Q: The target is a DUF6973 domain-containing protein from Streptomyces, possibly just one domain of it, with this sequence: MLMIWEFKRIGGTRALEPTAGQALAYPVLLDPSYLTNYMTKSEAAYCAWNPIDCTYAWDSSKKALAQARSWYVDSTLYKGIGDAFRHCYWNGRMEIRLSTDDAYQFATRHESDSRGVDKEMDMRNNSIGRGIGRSKTGQSSATTKVRDACRSAQRQGKLWITRNGSLVRSSS

The starting design is an 81-residue minibinder: DDLIRQIAEFMIRGLAYLVSEQAKKRKGISEDKLERLLEFLEEKAELYLSDEFIKEIENMSTSEIRAEYRKYRDEALDILR

Structure prediction before any mutation:
Amino acid sequence: MLMIWEFKRIGGTRALEPTAGQALAYPVLLDPSYLTNYMTKSEAAYCAWNPIDCTYAWDSSKKALAQARSWYVDSTLYKGIGDAFRHCYWNGRMEIRLSTDDAYQFATRHESDSRGVDKEMDMRNNSIGRGIGRSKTGQSSATTKVRDACRSAQRQGKLWITRNGSLVRSSS
Amino acid sequence: DDLIRQIAEFMIRGLAYLVSEQAKKRKGISEDKLERLLEFLEEKAELYLSDEFIKEIENMSTSEIRAEYRKYRDEALDILR
């Protein structure tokens, strides 16, 4: 539930505009649900304490999804090989940009609302992606190398997918 | 750039989220504190999205930006106290 407030202007033309700032603040900036539209509550709490790192995690997530859509058919983007690649690449990018602990925290909290085999699938692929990221950290073109290594891992059956309620290798 | 603006946006969204969650824990925040808190958040939103602030953080290290956020986060939490 949003508070219905009317902000008052305090000084100059643009520095503080309570009425215009109300339009600026409520639907976009000060709506607490904005974070939970895109992440779990556990993830949002971590994000709010670490917003700079959260920005890098969010950017990595967008780029991983875009790459998966470019390389994989839509039907595999949910619990299939495209989804396995996306989680691998997302985590590899976060490992390069963040500490291992922060990458682990963002990924694990992102999966906090998942259950059973689907959660285990994502957690395994996340962990594999961070391992790939560690192996490329500090190298030139590390992000591209992680991207390509995650695709190779998917093709070689080193990632996990769900099939008929069971975890299977990504080449099955 | 686009990433720098996203950092500023997440700083504001982070403050709003923290304040909302802490306010829920306290149950029955006074009208005065709530007004001060929204005024504070509005002021920081205006600051963080200004061209002047975006230009400043382009020249800041990640560590300096984190310190800036912690300062305002702690100020917001102090209003709740």

Where do they meet?

A: The binder's first helix lies along a largely hydrophobic surface that includes target L29, Y34, L35, A48, P51 and T55. Its second helix reaches target W5, L29 and L30, and its fourth meets target W49, I52 and D53. All structures here, and all verdicts on whether binding rises, falls or holds, are computed rather than measured.

Q: Is binding gained or reduced with I12L?

A: Gained, by prediction, and this candidate becomes the running best. In the first helix, isoleucine rests against target L29, whereas leucine only grazes it. The binder shifts, however, and its L49 gains contact with target Y26. The benefit may come from how the whole binder settles, since the local contact doesn't explain it.

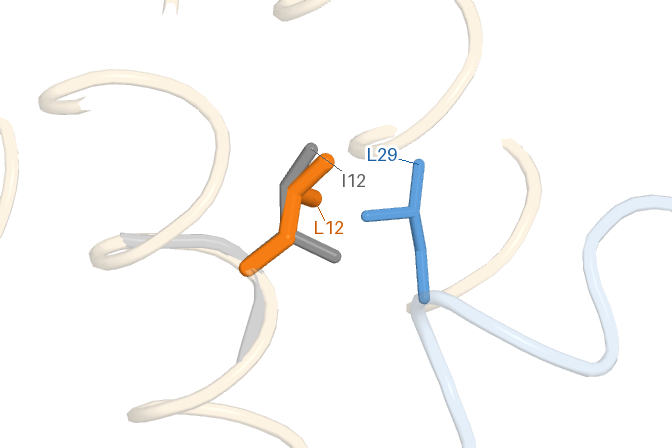
I12L beside target L29, with the old binder overlaid on the new pose, the old side chain gray, the new one orange and target residues blue. The close-ups each come from a single predicted structure, whose polar contacts are dashed; the discussion ignores those that don't recur across predictions.

Q: Does L34F+T62R make this binder a better binder?

A: Yes, it is predicted to, and both replacements are kept. In the fourth helix, threonine hardly reaches target I52 and Y56. The longer arginine lies against both, forms a salt bridge with target D53 and hydrogen-bonds to the backbone of target R97. As the pose shifts, position 34 in the second helix trades target F7 for W5. Arginine's new contacts are a plausible cause, but neither replacement is tested alone.

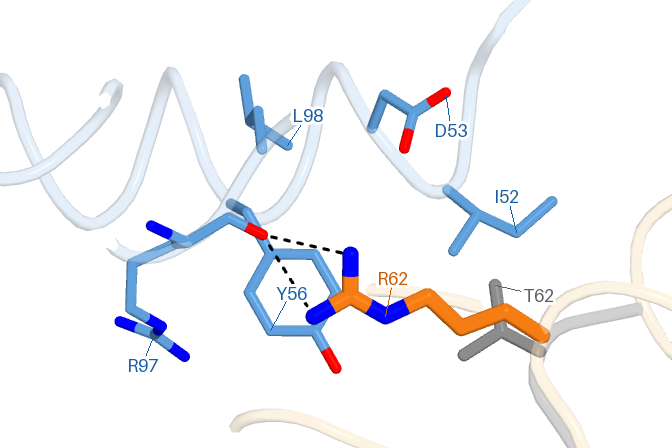
T62R with target I52, D53, Y56 and R97.

Q: Would R13H+E21A+F34Y leave the binder binding the target any differently from the running best?

A: Yes, more weakly in the prediction, so it is dropped. Histidine, in the first helix, keeps arginine's contacts with target Y34 and L35 and adds L30. Position 21 has no steady partner either way. The binder's new tyrosine loses target W5, and the shifted pose gives up other contacts with target Y26, L29 and L30, which may be the cost.

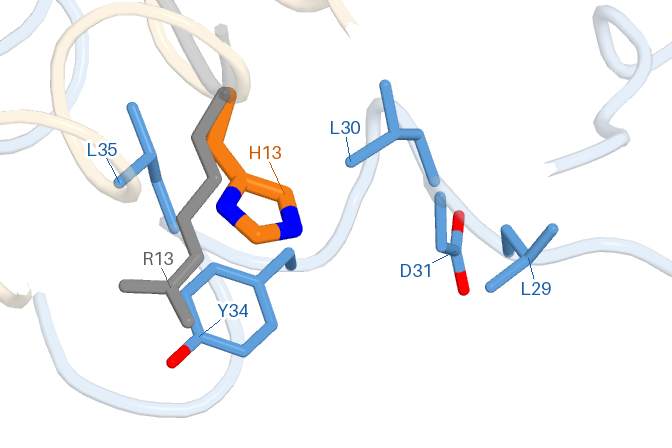
R13H with target L30, Y34 and L35.

Q: Is predicted binding gained or reduced with R13I+L18Y?

A: Greatly reduced, and the running best stands. Isoleucine still meets target Y34 and L35 and adds L29. But where binder L18, also in the first helix, nestles against target A48 and W49, tyrosine scarcely touches them. The binder moves, and its F10 loses target C47 and P51. The larger, more polar ring may fit poorly there.

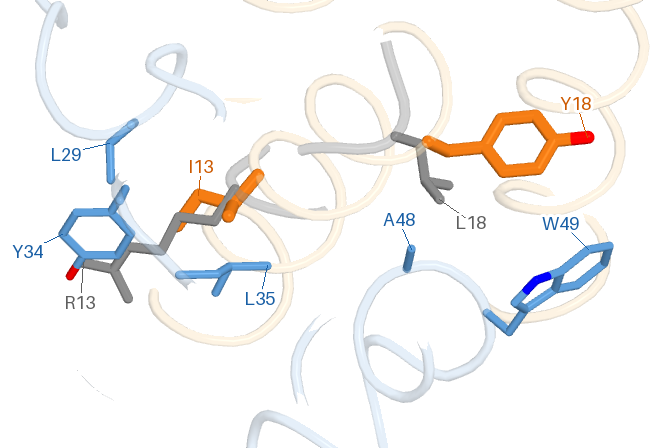
R13I+L18Y with target L29, Y34, L35, A48 and W49.

Q: Does R13E make this a better binder?

A: No, a worse one by prediction, and it is discarded. Glutamate reverses the charge and gains hydrogen bonds to the backbone of target S33, Y34 and L35. Yet the pose shifts, separating binder E9 from target L29, S20 from target P32, and A45 from target Y26. New hydrogen bonds need not improve the interface as a whole.

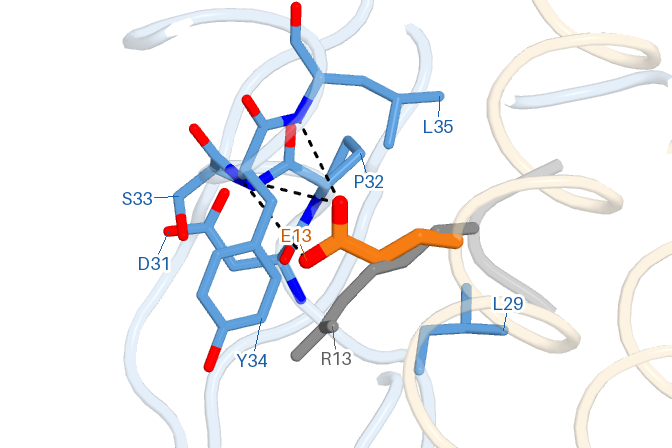
R13E with target P32, S33, Y34 and L35.

Q: Would Q6E+A16T+I65L bind any differently from the running best?

A: Yes, more strongly in the model, and all three carry forward. In the first helix, threonine keeps alanine's contact with target L30 and extends to P32, while position 6 stays marginal. In the fourth, leucine meets target I52 as isoleucine does. Threonine's extra bulk may help, but contacts are lost elsewhere and the credit can't be assigned.

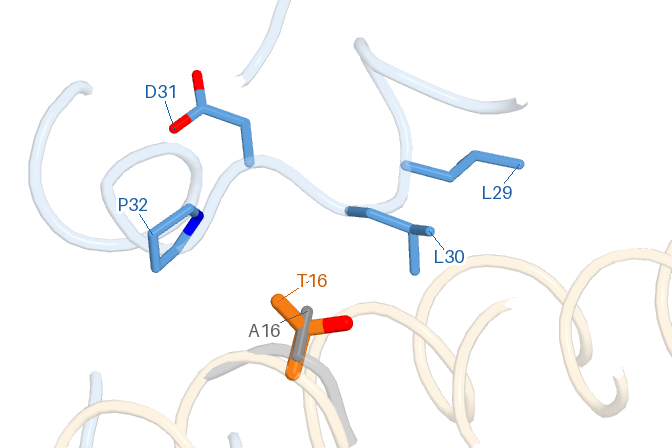
A16T with target L30 and P32.

Q: Is binding gained or reduced with R13E+A23I+L38I?

A: Neither; it is predicted to be about the same, so the running best stays. Glutamate again hydrogen-bonds to the backbone of target Y34 and L35 in a shifted pose. Position 23 loses a faint touch on target L16, and position 38, in the second helix, loses target L24. The contacts don't explain why glutamate is tolerated in this company.

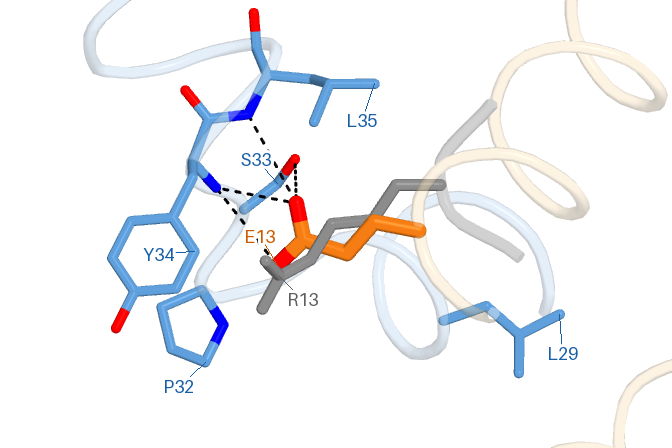
R13E with target Y34 and L35.

Q: Does L12Q+F34W+R62N improve the binder?

A: No, predicted binding is worse, and none is kept. Glutamine puts a polar group against the greasy target L29. Tryptophan retains phenylalanine's current partners, target F7 and L16, and adds A15. The short, neutral asparagine hydrogen-bonds to target Y56 but gives up arginine's hold on target I52, D53 and R97, a likely contributor to the decline.

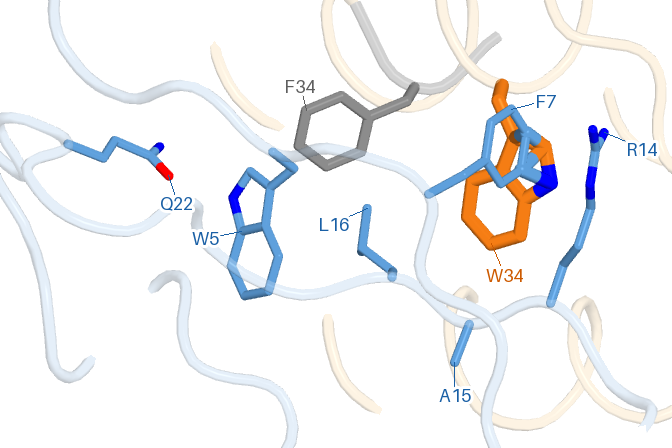
F34W with target F7, A15 and L16.

Q: Would L12I+L38I bind any differently from the running best?

A: No, essentially no differently in the prediction, and it isn't adopted. Position 12 keeps target L29 and adds L30, while position 38 keeps target L24. Both swaps preserve size and hydrophobicity. Since isoleucine returns to position 12 without an overall penalty, leucine's earlier advantage seems to depend on context.

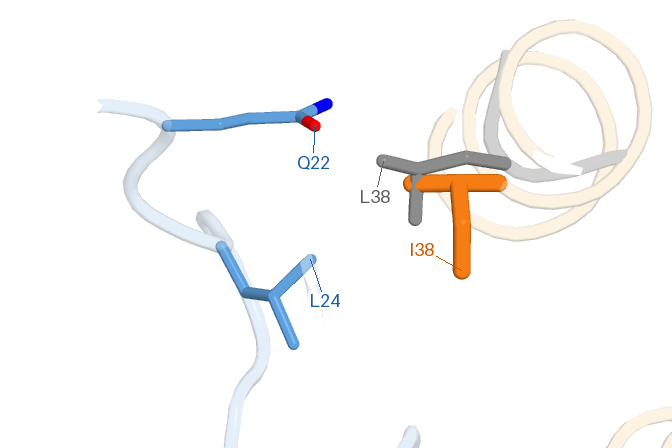
L38I with target Q22 and L24.

Q: Is binding gained or reduced with F10I+Y17L+R66K?

A: Neither; the computed result is about level, leaving the running best in place. In the first helix, isoleucine keeps target P51, C54 and W58 but loses phenylalanine's reach to L35, C47 and T55. Leucine holds target L35, A44 and A48, losing T36. In the fourth helix, lysine preserves the salt bridge to target D53 and adds I52. Smaller side chains of similar chemistry apparently suffice.

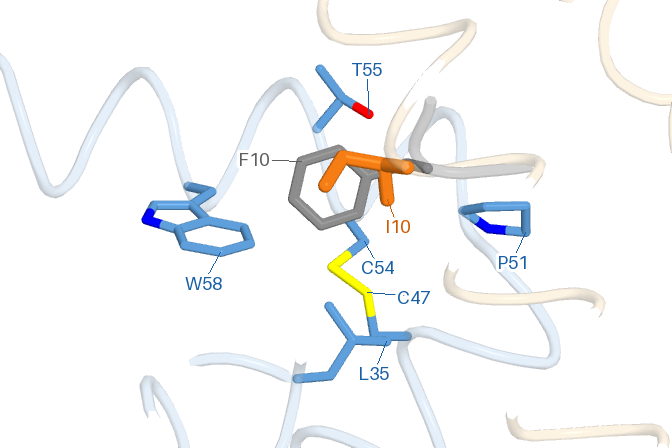
F10I with target L35, C47, P51, C54, T55 and W58.

Q: Does I7F+F10V+Y17H make this a better binder?

A: No, it is predicted to be little different, and is set aside. Valine keeps target P51, C54, T55 and W58 but loses L35 and C47. One helical turn away, the new F7 adds target I52 to T55 and Y56, perhaps compensating. Histidine keeps most of tyrosine's contacts and hydrogen-bonds to the backbone of target P32.

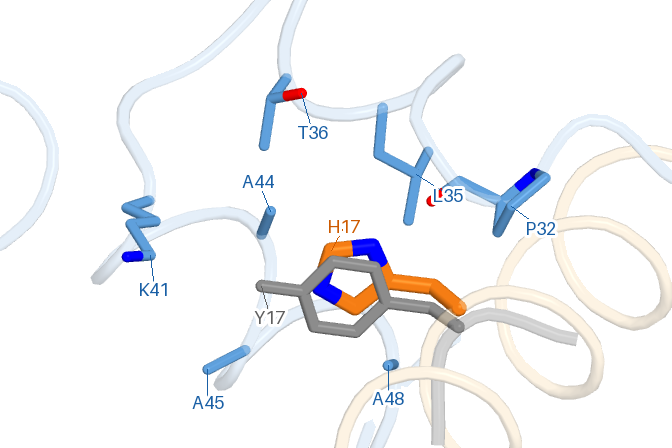
Y17H with target P32, L35, A44 and A48.

Q: Would T16I+R62F+L77K bind any differently from the running best?

A: Yes, far more weakly by prediction, so it is rejected. Phenylalanine keeps only target I52 and can supply neither arginine's salt bridge nor its side-chain hydrogen bond. Isoleucine loses target L30, and lysine, in the fourth helix, loses leucine's slight touch on target W49. Removing R62 again accompanies a decline, though all three could contribute.

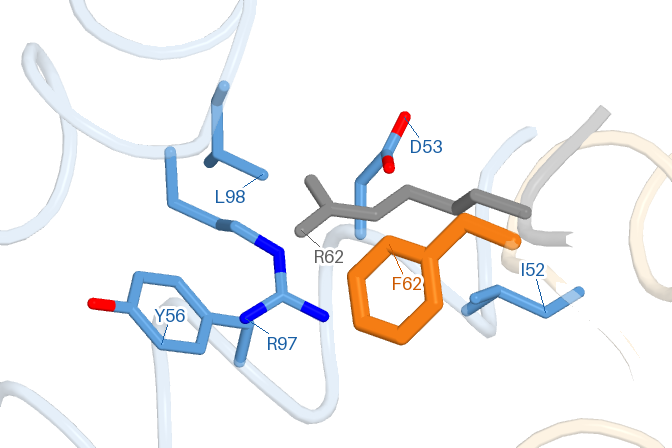
R62F with target I52, D53, Y56 and R97.

Q: Is binding gained or reduced with F34I+L37V+L77F?

A: Gained, in the model, making this the running best. Phenylalanine at 77 turns a glancing touch into real packing against target W49, an aromatic partner that should suit it. In the second helix, position 34 moves from target F7 and L16 to M3, while position 37 has no steady contact before or after. Their separate effects are unknown.

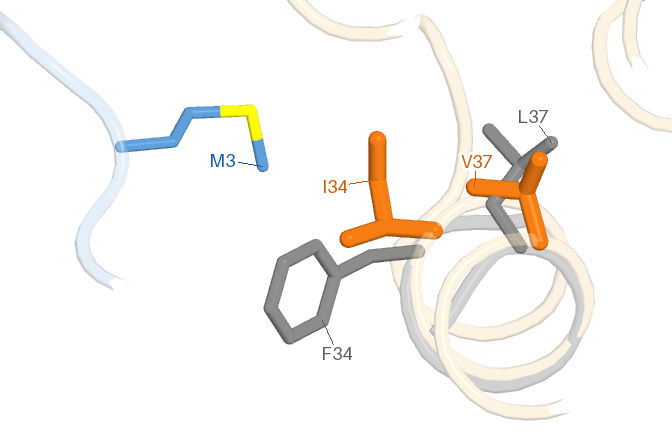
F34I+L37V near target M3, with the old binder overlaid on the new pose.

Q: Does R13I+S20W make this a better binder?

A: No, predicted binding is about the same, and neither is kept. Isoleucine loses the hydrogen bond that arginine now makes to target Y34, but still lies against Y34 and L35 and adds L29. Tryptophan meets target P32 just as serine does. This tolerance of R13I casts suspicion on L18Y in the earlier pair, although the background differs.

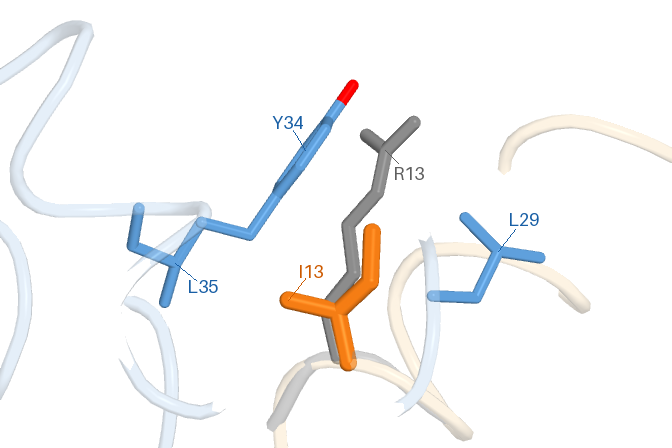
R13I with target L29, Y34 and L35, with the old binder overlaid on the new pose.

Q: Would R13N+V19E bind any differently from the running best?

A: Yes, much more weakly in the prediction, and it is dropped. Asparagine stays against target Y34 and L35 but loses the hydrogen bond. Glutamate, further along the first helix, loses valine's faint contact with target W5. The shifted pose brings binder E6 near the like-charged target D59, but also into a salt bridge with target K62. These contacts don't readily explain so large a fall.

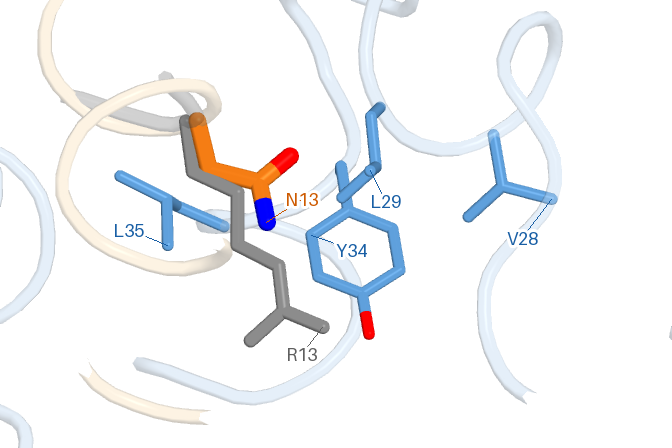
R13N with target Y34 and L35.

Q: Is binding gained or reduced with M11A+K24P+R66F?

A: Reduced, by prediction, so the running best stays. The small alanine loses methionine's contact with target I52, and phenylalanine forfeits the salt bridge to target D53. Proline reaches target F7, R14 and L16, where lysine has no steady partner, but it can distort a helix such as this first one. Any of the three could be responsible.

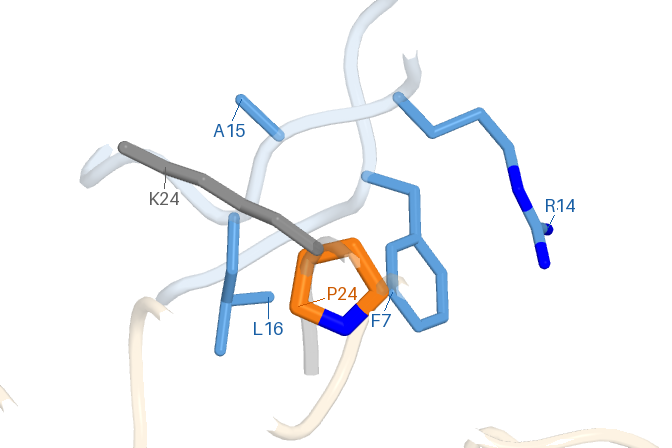
K24P with target F7, R14 and L16, with the old binder overlaid on the new pose.

Q: Which design comes out best overall?

A: The one carrying Q6E+I12L+A16T+L34I+L37V+T62R+I65L+L77F. It is predicted to bind far better than the start, with a confidently modelled interface. Its sequence is: DDLIREIAEFMLRGLTYLVSEQAKKRKGISEDKIERVLEFLEEKAELYLSDEFIKEIENMSRSELRAEYRKYRDEAFDILR

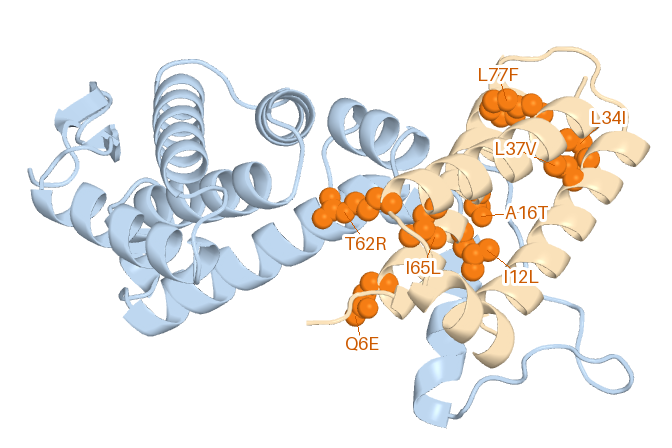
The whole final complex, with the target pale blue, the binder pale orange and side chains that differ from the start as orange spheres.

Q: What does this target want from a binder?

A: The predictions favor a largely hydrophobic first-helix face, with binder positions 7, 10, 11, 17 and 18 covering the surface from target L35 to W58. Positions 10 and 17 accept smaller side chains in the combinations tried. Leucine at 18 is favored beside target A48 and W49, and threonine at 16 against target L30 and P32. No candidate replacing binder R13 comes out ahead, though some draw level.

In the fourth helix, they favor arginine at 62 and a positive residue at 66, both pairing with target D53, plus an aliphatic residue at 65 against target I52 and phenylalanine at 77 against target W49. Binder Y69 and R73 also contact this area but are never varied.

They argue against removing those positive charges, putting tyrosine at 18, or combining N13 with E19. Most of this evidence comes from grouped replacements, so preferences at single positions remain inferences.